Q: What is the target?

A: A bacterial CULT domain-containing protein, or possibly one domain of it.

Q: Here is the target sequence: MDIIFEDCGFRFFPFRAFQVSDEKKLTSLKKKAAKKEEDEPEKEKAIRCGQCGSRITTAGDRMDMNGQHRHVFNNPAGYIFEIGCFGRAEGCASRGTPTMEFTWFAGFAWRFAMCGKCNAHLGWHYISSGGSSFYGLILDHLIEEE

And here is the starting 84-residue minibinder: MKRDFVSNVSDLIFLQMKRYYGDSGLKFLLSLDEEEMREIIREKVKEFRRRYGGSGSSPEKDEEYIELIADELIKIIKEDIKNQ

Structure prediction before any mutation:
Amino acid sequence: MDIIFEDCGFRFFPFRAFQVSDEKKLTSLKKKAAKKEEDEPEKEKAIRCGQCGSRITTAGDRMDMNGQHRHVFNNPAGYIFEIGCFGRAEGCASRGTPTMEFTWFAGFAWRFAMCGKCNAHLGWHYISSGGSSFYGLILDHLIEEE
Amino acid sequence: MKRDFVSNVSDLIFLQMKRYYGDSGLKFLLSLDEEEMREIIREKVKEFRRRYGGSGSSPEKDEEYIELIADELIKIIKEDIKNQ
Repeated sequence: MDIIFEDCGFRFFPFRAFQVSDEKKLTSLKKKAAKKEEDEPEKEKAIRCGQCGSRITTAGDRMDMNGQHRHVFNNPAGYIFEIGCFGRAEGCASRGTPTMEFTWFAGFAWRFAMCGKCNAHLGWHYISSGGSSFYGLILDHLIEEE
Repeated sequence: MKRDFVSNVSDLIFLQMKRYYGDSGLKFLLSLDEEEMREIIREKVKEFRRRYGGSGSSPEKDEEYIELIADELIKIIKEDIKNQ
């Protein structure tokens, strides 16, 4: 294990005298690898279109905007949307030219995001002038795997 | 900007109308007298805007936007039928 491979990212500290190896025991390394895998099953859970079941995004794609993942917005007609923010939504197809008109997220233009398979309206694709983007997806239109 | 908003909303409404009414329903709509057709379209625009309001909805400009969306939607429907 500790031959000289390249824990380069880690090595800047590991085997110098400043880092005693016992605490890095294999338990640490194993935990490092496991931690980096990163993959907790929860994060891979699919989030699907409520109309047709197509995979839209995953739990690991959740992100925060303005400090929170979930946002509740009203429109003037009285409809309440609770949306979740996602960094990627591969199952969505975005439609239209982004517009700043009446955006809920300052600095981000929007266009409609639809299910790529059945065309159900799932939310909005938000794009900033700097190129960052995210999806605000209507949670009531999605099915989250448990 | 206003044009993009109108286009985005008109496209969404068109897709929903096509799903609900099919090509036959849209052709029938275009066969009506112009005034009758426009009134039906205007009412559908109002209905879908309330249902799909979404990001960017603004009631204080409703009437102007309803007419703009209706004009665009009629154009989209005519083009869709023409290309069949």

What is the site like?

A: It spans strands and loops, with aromatic target residues such as Y79, F102, W104, W110, F112 and W124. All structures and binding changes here are computed predictions, not observations.

Q: Tell me whether the binder substitutions D4Q and Y52Q leave binding better or worse.

A: Worse, by prediction. Helix 1 loses a charge and helix 3 an aromatic ring. Neither the starting design nor this mutant docks reliably, so contacts offer no explanation. The start remains the parent sequence, the best so far.

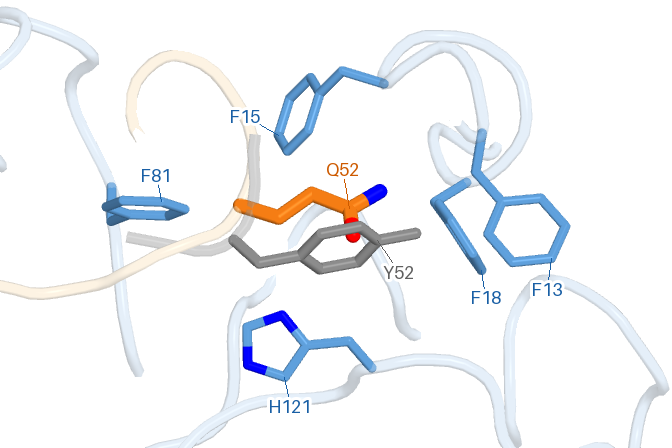
Y52Q near target F13, F15 and F81, with the old side chain gray, the new one orange and target residues blue. Dashes in these pictures mark polar contacts in a single prediction; the description keeps to bonds found in a majority of the models.

Q: True or false: R50D with S55E would favor binding.

A: False; they are predicted to disfavor it. They add acids to helix 3 and the following loop, but placement is still too uncertain to say why that hurts.

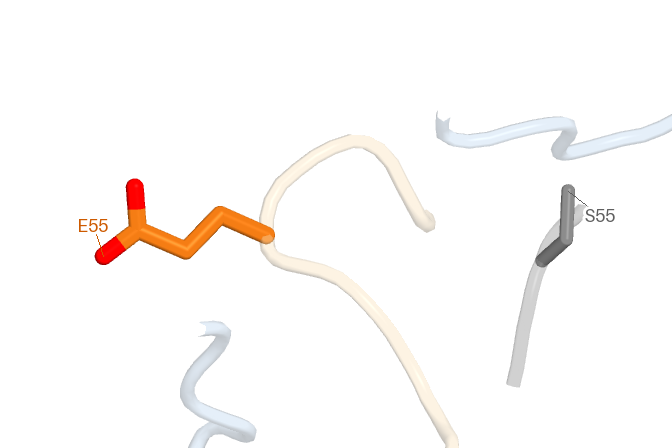
S55E, with no target residue near enough to draw.

Q: Do S55A and G56T affect binding?

A: They seem to: predicted binding weakens. The loop loses a hydroxyl at 55 and a flexible glycine at 56, again without a trustworthy pose to interpret.

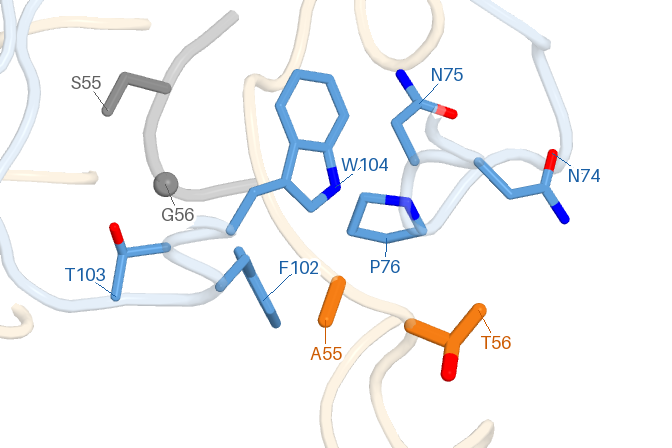
S55A and G56T near target P76, F102 and W104.

Q: Is the binder worse after F5Y and S57A?

A: No, it is predicted to bind better, and a credible pose emerges. Y5, in helix 1, rests against target E101, F102 and W110, while A57, in the loop, meets target P76. Tyrosine plausibly suits that partly polar, partly aromatic patch, though either substitution could be responsible. This becomes the parent sequence.

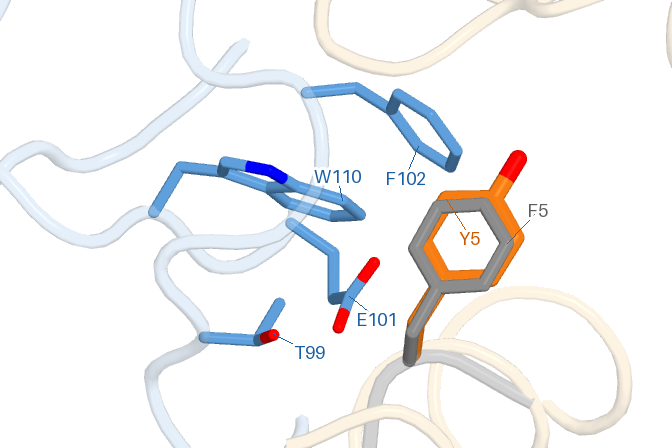
F5Y beside target E101, F102 and W110.

Q: Do R51V and G56W leave binding better or worse?

A: Neither; predicted binding is about equal. R51, in helix 3, lies against target Y79 and hydrogen-bonds to it; in a shifted pose, valine meets target R16 instead. W56 only grazes target F102, losing glycine's backbone hydrogen bond. New contacts with target F13 and F15 may compensate. The parent sequence stays.

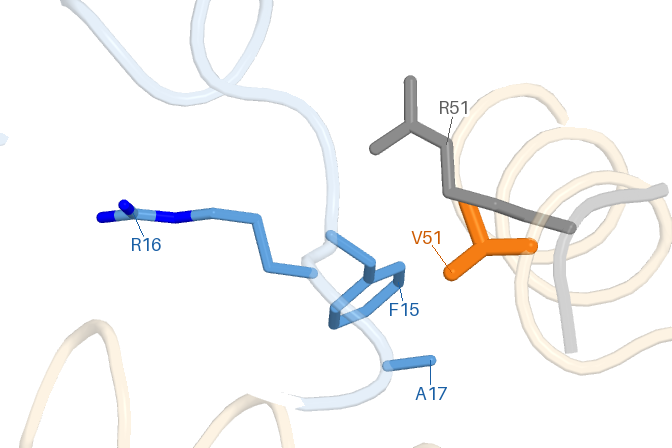
R51V near target F15, R16 and A17.

Q: True or false: M1F with Y5T would favor binding.

A: False; predicted binding falls sharply, and no reliable pose remains. In the parent sequence, the binder's M1 backbone hydrogen-bonds to target T99. Threonine is probably too small to replace Y5 against target F102 and W110, but M1F may share the blame.

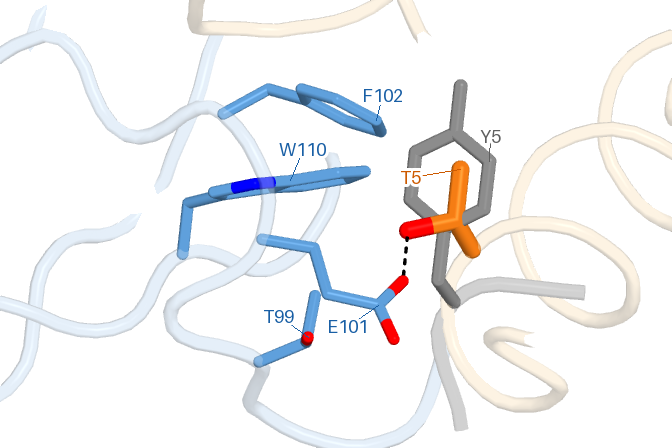
Y5T beside target E101, F102 and W110.

Q: Tell me whether Y20R and G25P affect binding.

A: They seem to: predicted binding improves, and both are kept. Position 20, in helix 1, goes from brushing target F12 to brushing target C8. P25, in helix 2, just reaches target I4, and binder R19 gains contact with target N119. Such light contacts hardly explain the gain.

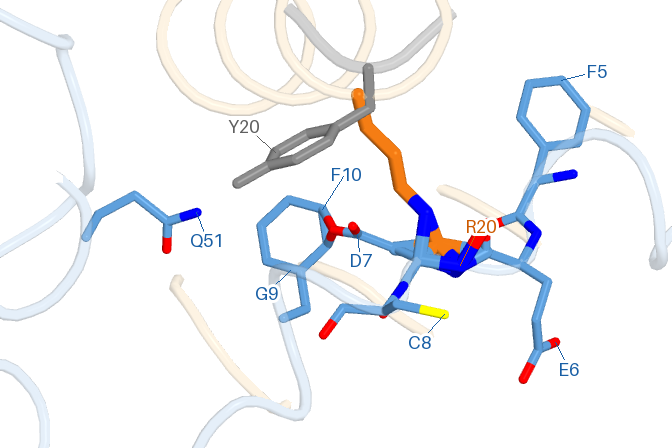
Y20R near target D7, C8 and F10.

Q: Is the binder worse after G54P and S55M?

A: No, it is predicted to bind far better. Where glycine only skims the site, P54 nestles against target F102, W104, W110 and W124. M55 gives up serine's hydrogen bonds to the target's F102 and W104 backbone and lies on target N75 and P76. Proline's rigid, nonpolar ring probably suits the aromatic cluster, though the two substitutions are not separated. Both join the parent sequence.

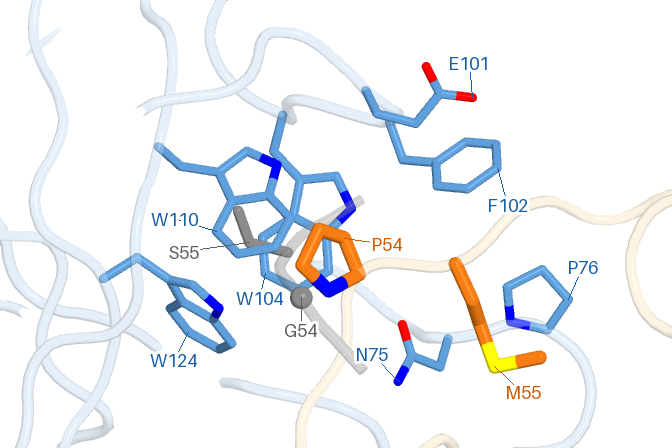
G54P and S55M among target P76, F102, W104, W110 and W124.

Q: Do Q16D and R49K leave binding better or worse?

A: Worse, the prediction says. Q16, in helix 1, hydrogen-bonds to the target's N119 backbone, which the shorter aspartate, lacking a side-chain donor, does not. In helix 3, K49 loses the backbone hydrogen bond that R49 makes to target N75. Either loss could matter.

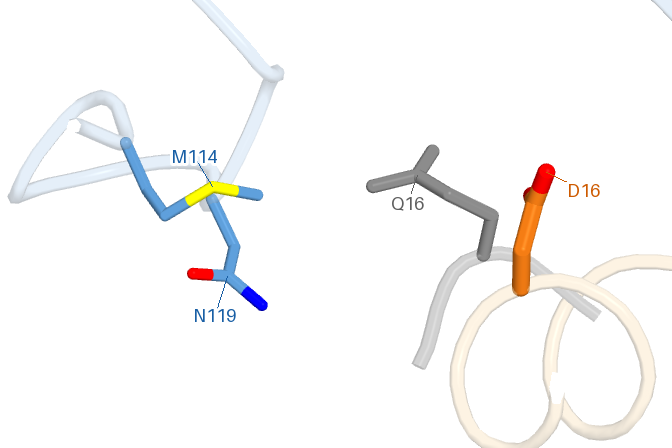
Q16D near target M114 and N119.

Q: True or false: K44R with E47F would favor binding.

A: False; predicted binding is essentially unaffected. In helix 3, R44 keeps lysine's contact with target F5 but loses its salt bridge to target D2. F47 removes a negative charge near that same D2 and meets target D7 as the pose shifts. Loss and relief may cancel; neither substitution is kept.

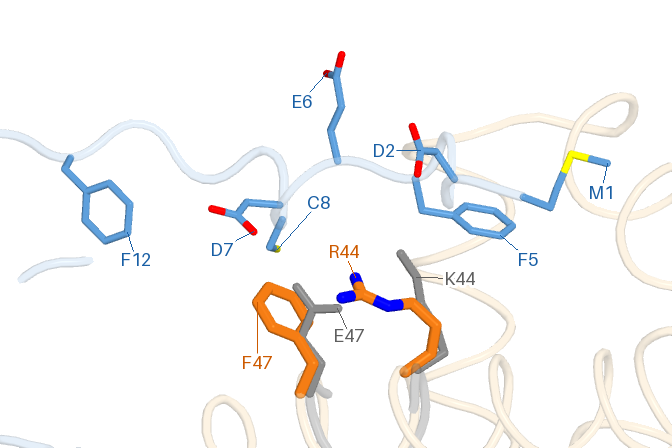
K44R and E47F near target D2, F5 and D7.

Q: Do E47G and M55F affect binding?

A: They seem to: modelled binding weakens. G47 removes the repulsion with target D2 but makes no lasting contact. F55 adds target A77 and F102 to methionine's contacts, yet the pose moves, and binder R20, Y21 and P25 lose their packing. Glycine may also loosen helix 3.

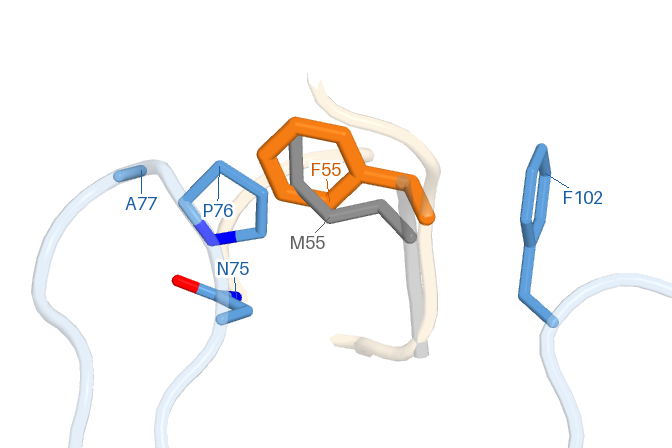
M55F beside target N75, P76, A77 and F102.

Q: Is the binder worse after Y21M and G53W?

A: Yes, far worse by prediction. Y21, in helix 1, touches target F5 and F10 and hydrogen-bonds to the target's R11 backbone; methionine keeps none of this. In the loop, W53 loses glycine's backbone hydrogen bond to target W124, and the pose shifts, perhaps for lack of room.

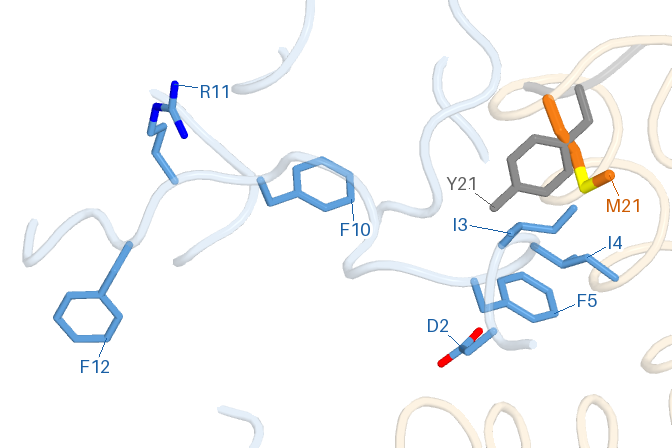
Y21M near target F5, F10 and R11.

Q: Do G53D and A57G leave binding better or worse?

A: Worse, as modelled. The backbone at 53 switches its hydrogen bond from target W124 to N75, while position 57 stays in faint contact. The pose shifts, and binder N8 and L15 lose packing, though L12, R19 and M55 gain some. The loop may need glycine's freedom at 53.

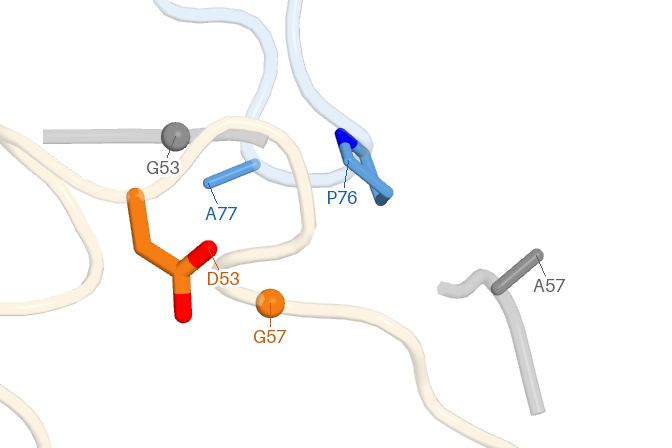
G53D and A57G near target P76 and A77.

Q: True or false: D4H with R51M would favor binding.

A: False; computed binding is about the same, so the parent sequence stands. H4 sits on target T97 just as aspartate does. M51 loses arginine's hold on target Y79 and only brushes target F81 and H121. As with R51V, that hold seems dispensable.

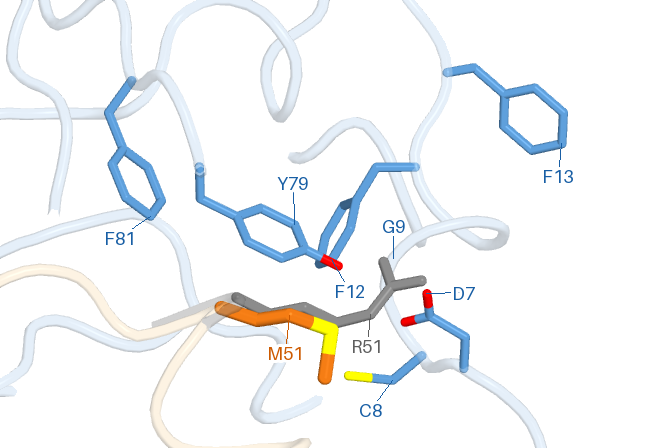
R51M near target Y79 and F81.

Q: Tell me whether N8E and D11K affect binding.

A: They seem to: predicted binding weakens greatly, with no dependable pose left. In helix 1, N8 fits against target G96 and F112 and hydrogen-bonds to the target's T97 backbone, while D11 lies near target R95. Glutamate cannot donate a side-chain hydrogen bond, and lysine may repel R95; either could be costly.

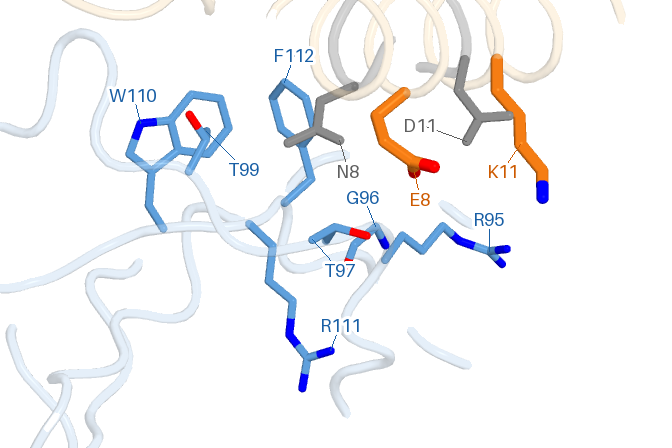
N8E and D11K near target R95, G96, T97 and F112.

Q: Is the binder worse after R51I and P54R?

A: Yes, it is predicted to bind much worse. The pose shifts, I51 moves to target F12 and F13, and R54 only grazes target P76 and F102, abandoning proline's aromatic packing. Since other mutants tolerate losing R51, the long, charged side chain at 54 is the likelier cause.

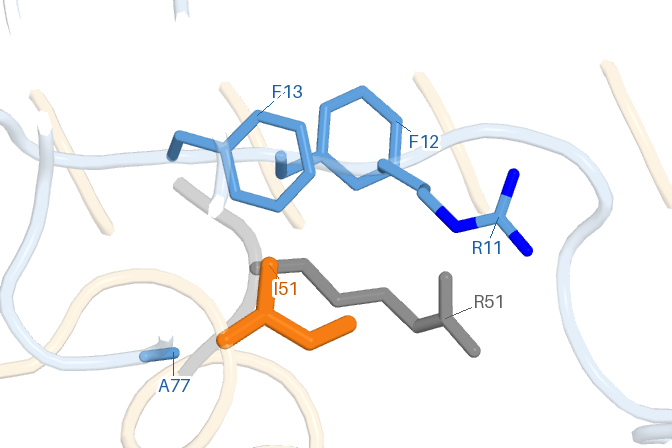
R51I near target F12 and F13.

Q: Do E47D and M55F leave binding better or worse?

A: Worse, in the prediction. D47 has no stable contact. F55 again adds target F102, but binder R20 and P25 lose packing and G53 loses its hydrogen bond to target W124. Both M55F mutants fare worse, suggesting that flexible methionine fits better, although both also change position 47.

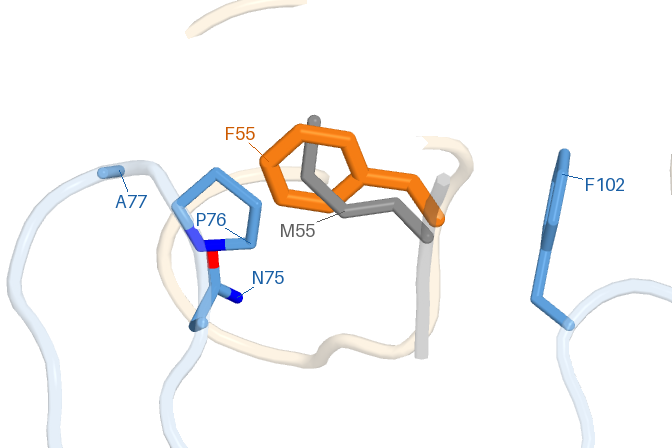
M55F beside target N75, P76 and F102.

Q: True or false: F28N with G53P would favor binding.

A: False; they are predicted to disfavor it strongly. N28, in helix 2, loses phenylalanine's contact with target I4. P53 trades the hydrogen bond to target W124 for packing on target N75 and P76, and in the shifted pose binder V9, Q16 and R19 lose contacts. Proline may constrain the loop badly here, and F28N may contribute.

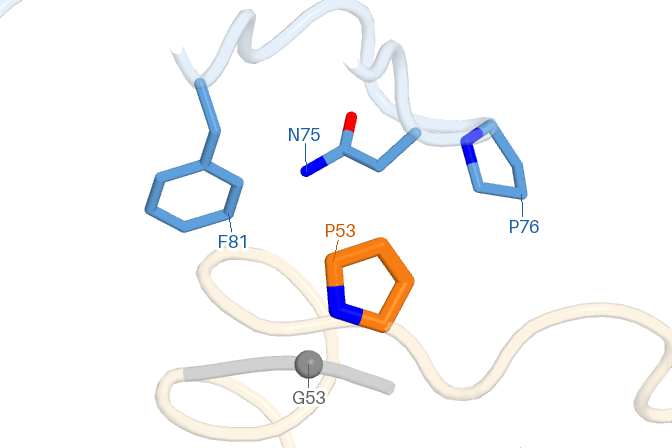
G53P near target N75, P76 and F81.

Q: Do R50P and Y52L affect binding?

A: They seem to: predicted binding improves greatly, and both are kept. At the end of helix 3, P50 retains arginine's backbone hydrogen bond to target N75 and its packing on target A77 and Y79. L52 keeps tyrosine's contact with target F112, leaves target H121 and gains a backbone hydrogen bond to target W124. Binder L12 now reaches that H121, and G53 bonds to N75, though helix 1 loses some contacts with target N119. Together, the smaller side chains may seat the loop better.

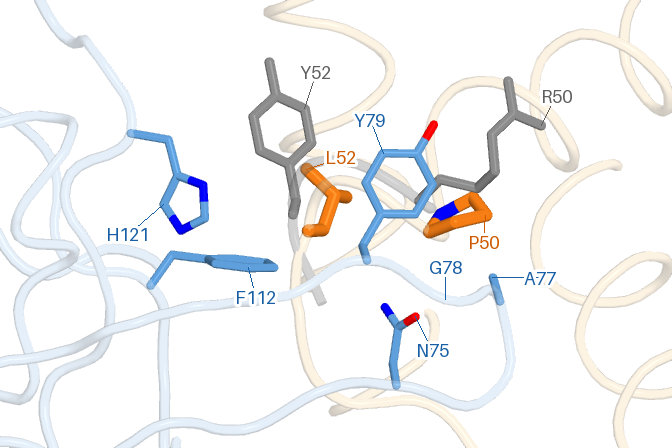
R50P and Y52L near target N75, A77, Y79 and F112.

Q: Which design is best overall?

A: That mutant, which carries F5Y, Y20R, G25P, R50P, Y52L, G54P, S55M and S57A. It has a confident modelled interface and is predicted to bind far better than the start.

Its sequence is: MKRDYVSNVSDLIFLQMKRRYGDSPLKFLLSLDEEEMREIIREKVKEFRPRLGPMGASPEKDEEYIELIADELIKIIKEDIKNQ

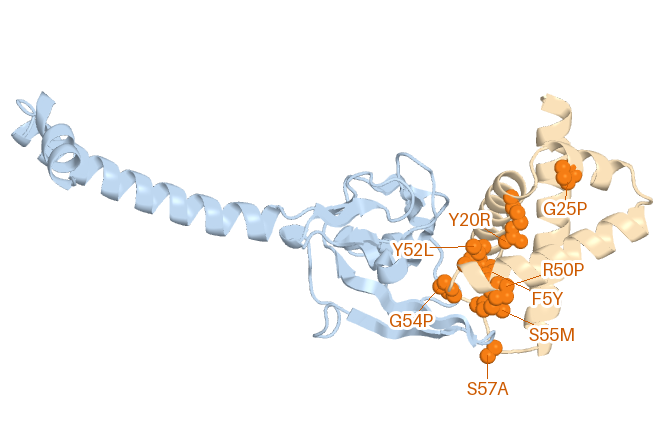
The final complex, with the target pale blue, the binder pale orange and side chains that differ from the start as orange spheres.

Q: What does this target want from a binder?

A: The predictions favor two gripping regions, though paired substitutions leave individual roles inferred. Helix 1 supplies an aromatic Y5 against target F102 and W110, a neutral amide at N8 for the target's T97 backbone, an acidic D11 paired with target R95, and nonpolar V9 and L12 on target F112.

The stretch from 50 to 55 supplies compact P50 and L52, glycine at 53, proline at 54 against the aromatic cluster, and methionine at 55 on target N75 and P76. Its backbone hydrogen-bonds to target N75 and W124. Positions 4 and 51 look more tolerant.

The predictions argue against a small residue at 5, an acid at 8 together with a base at 11, replacing G53, arginine at 54 and phenylalanine at 55.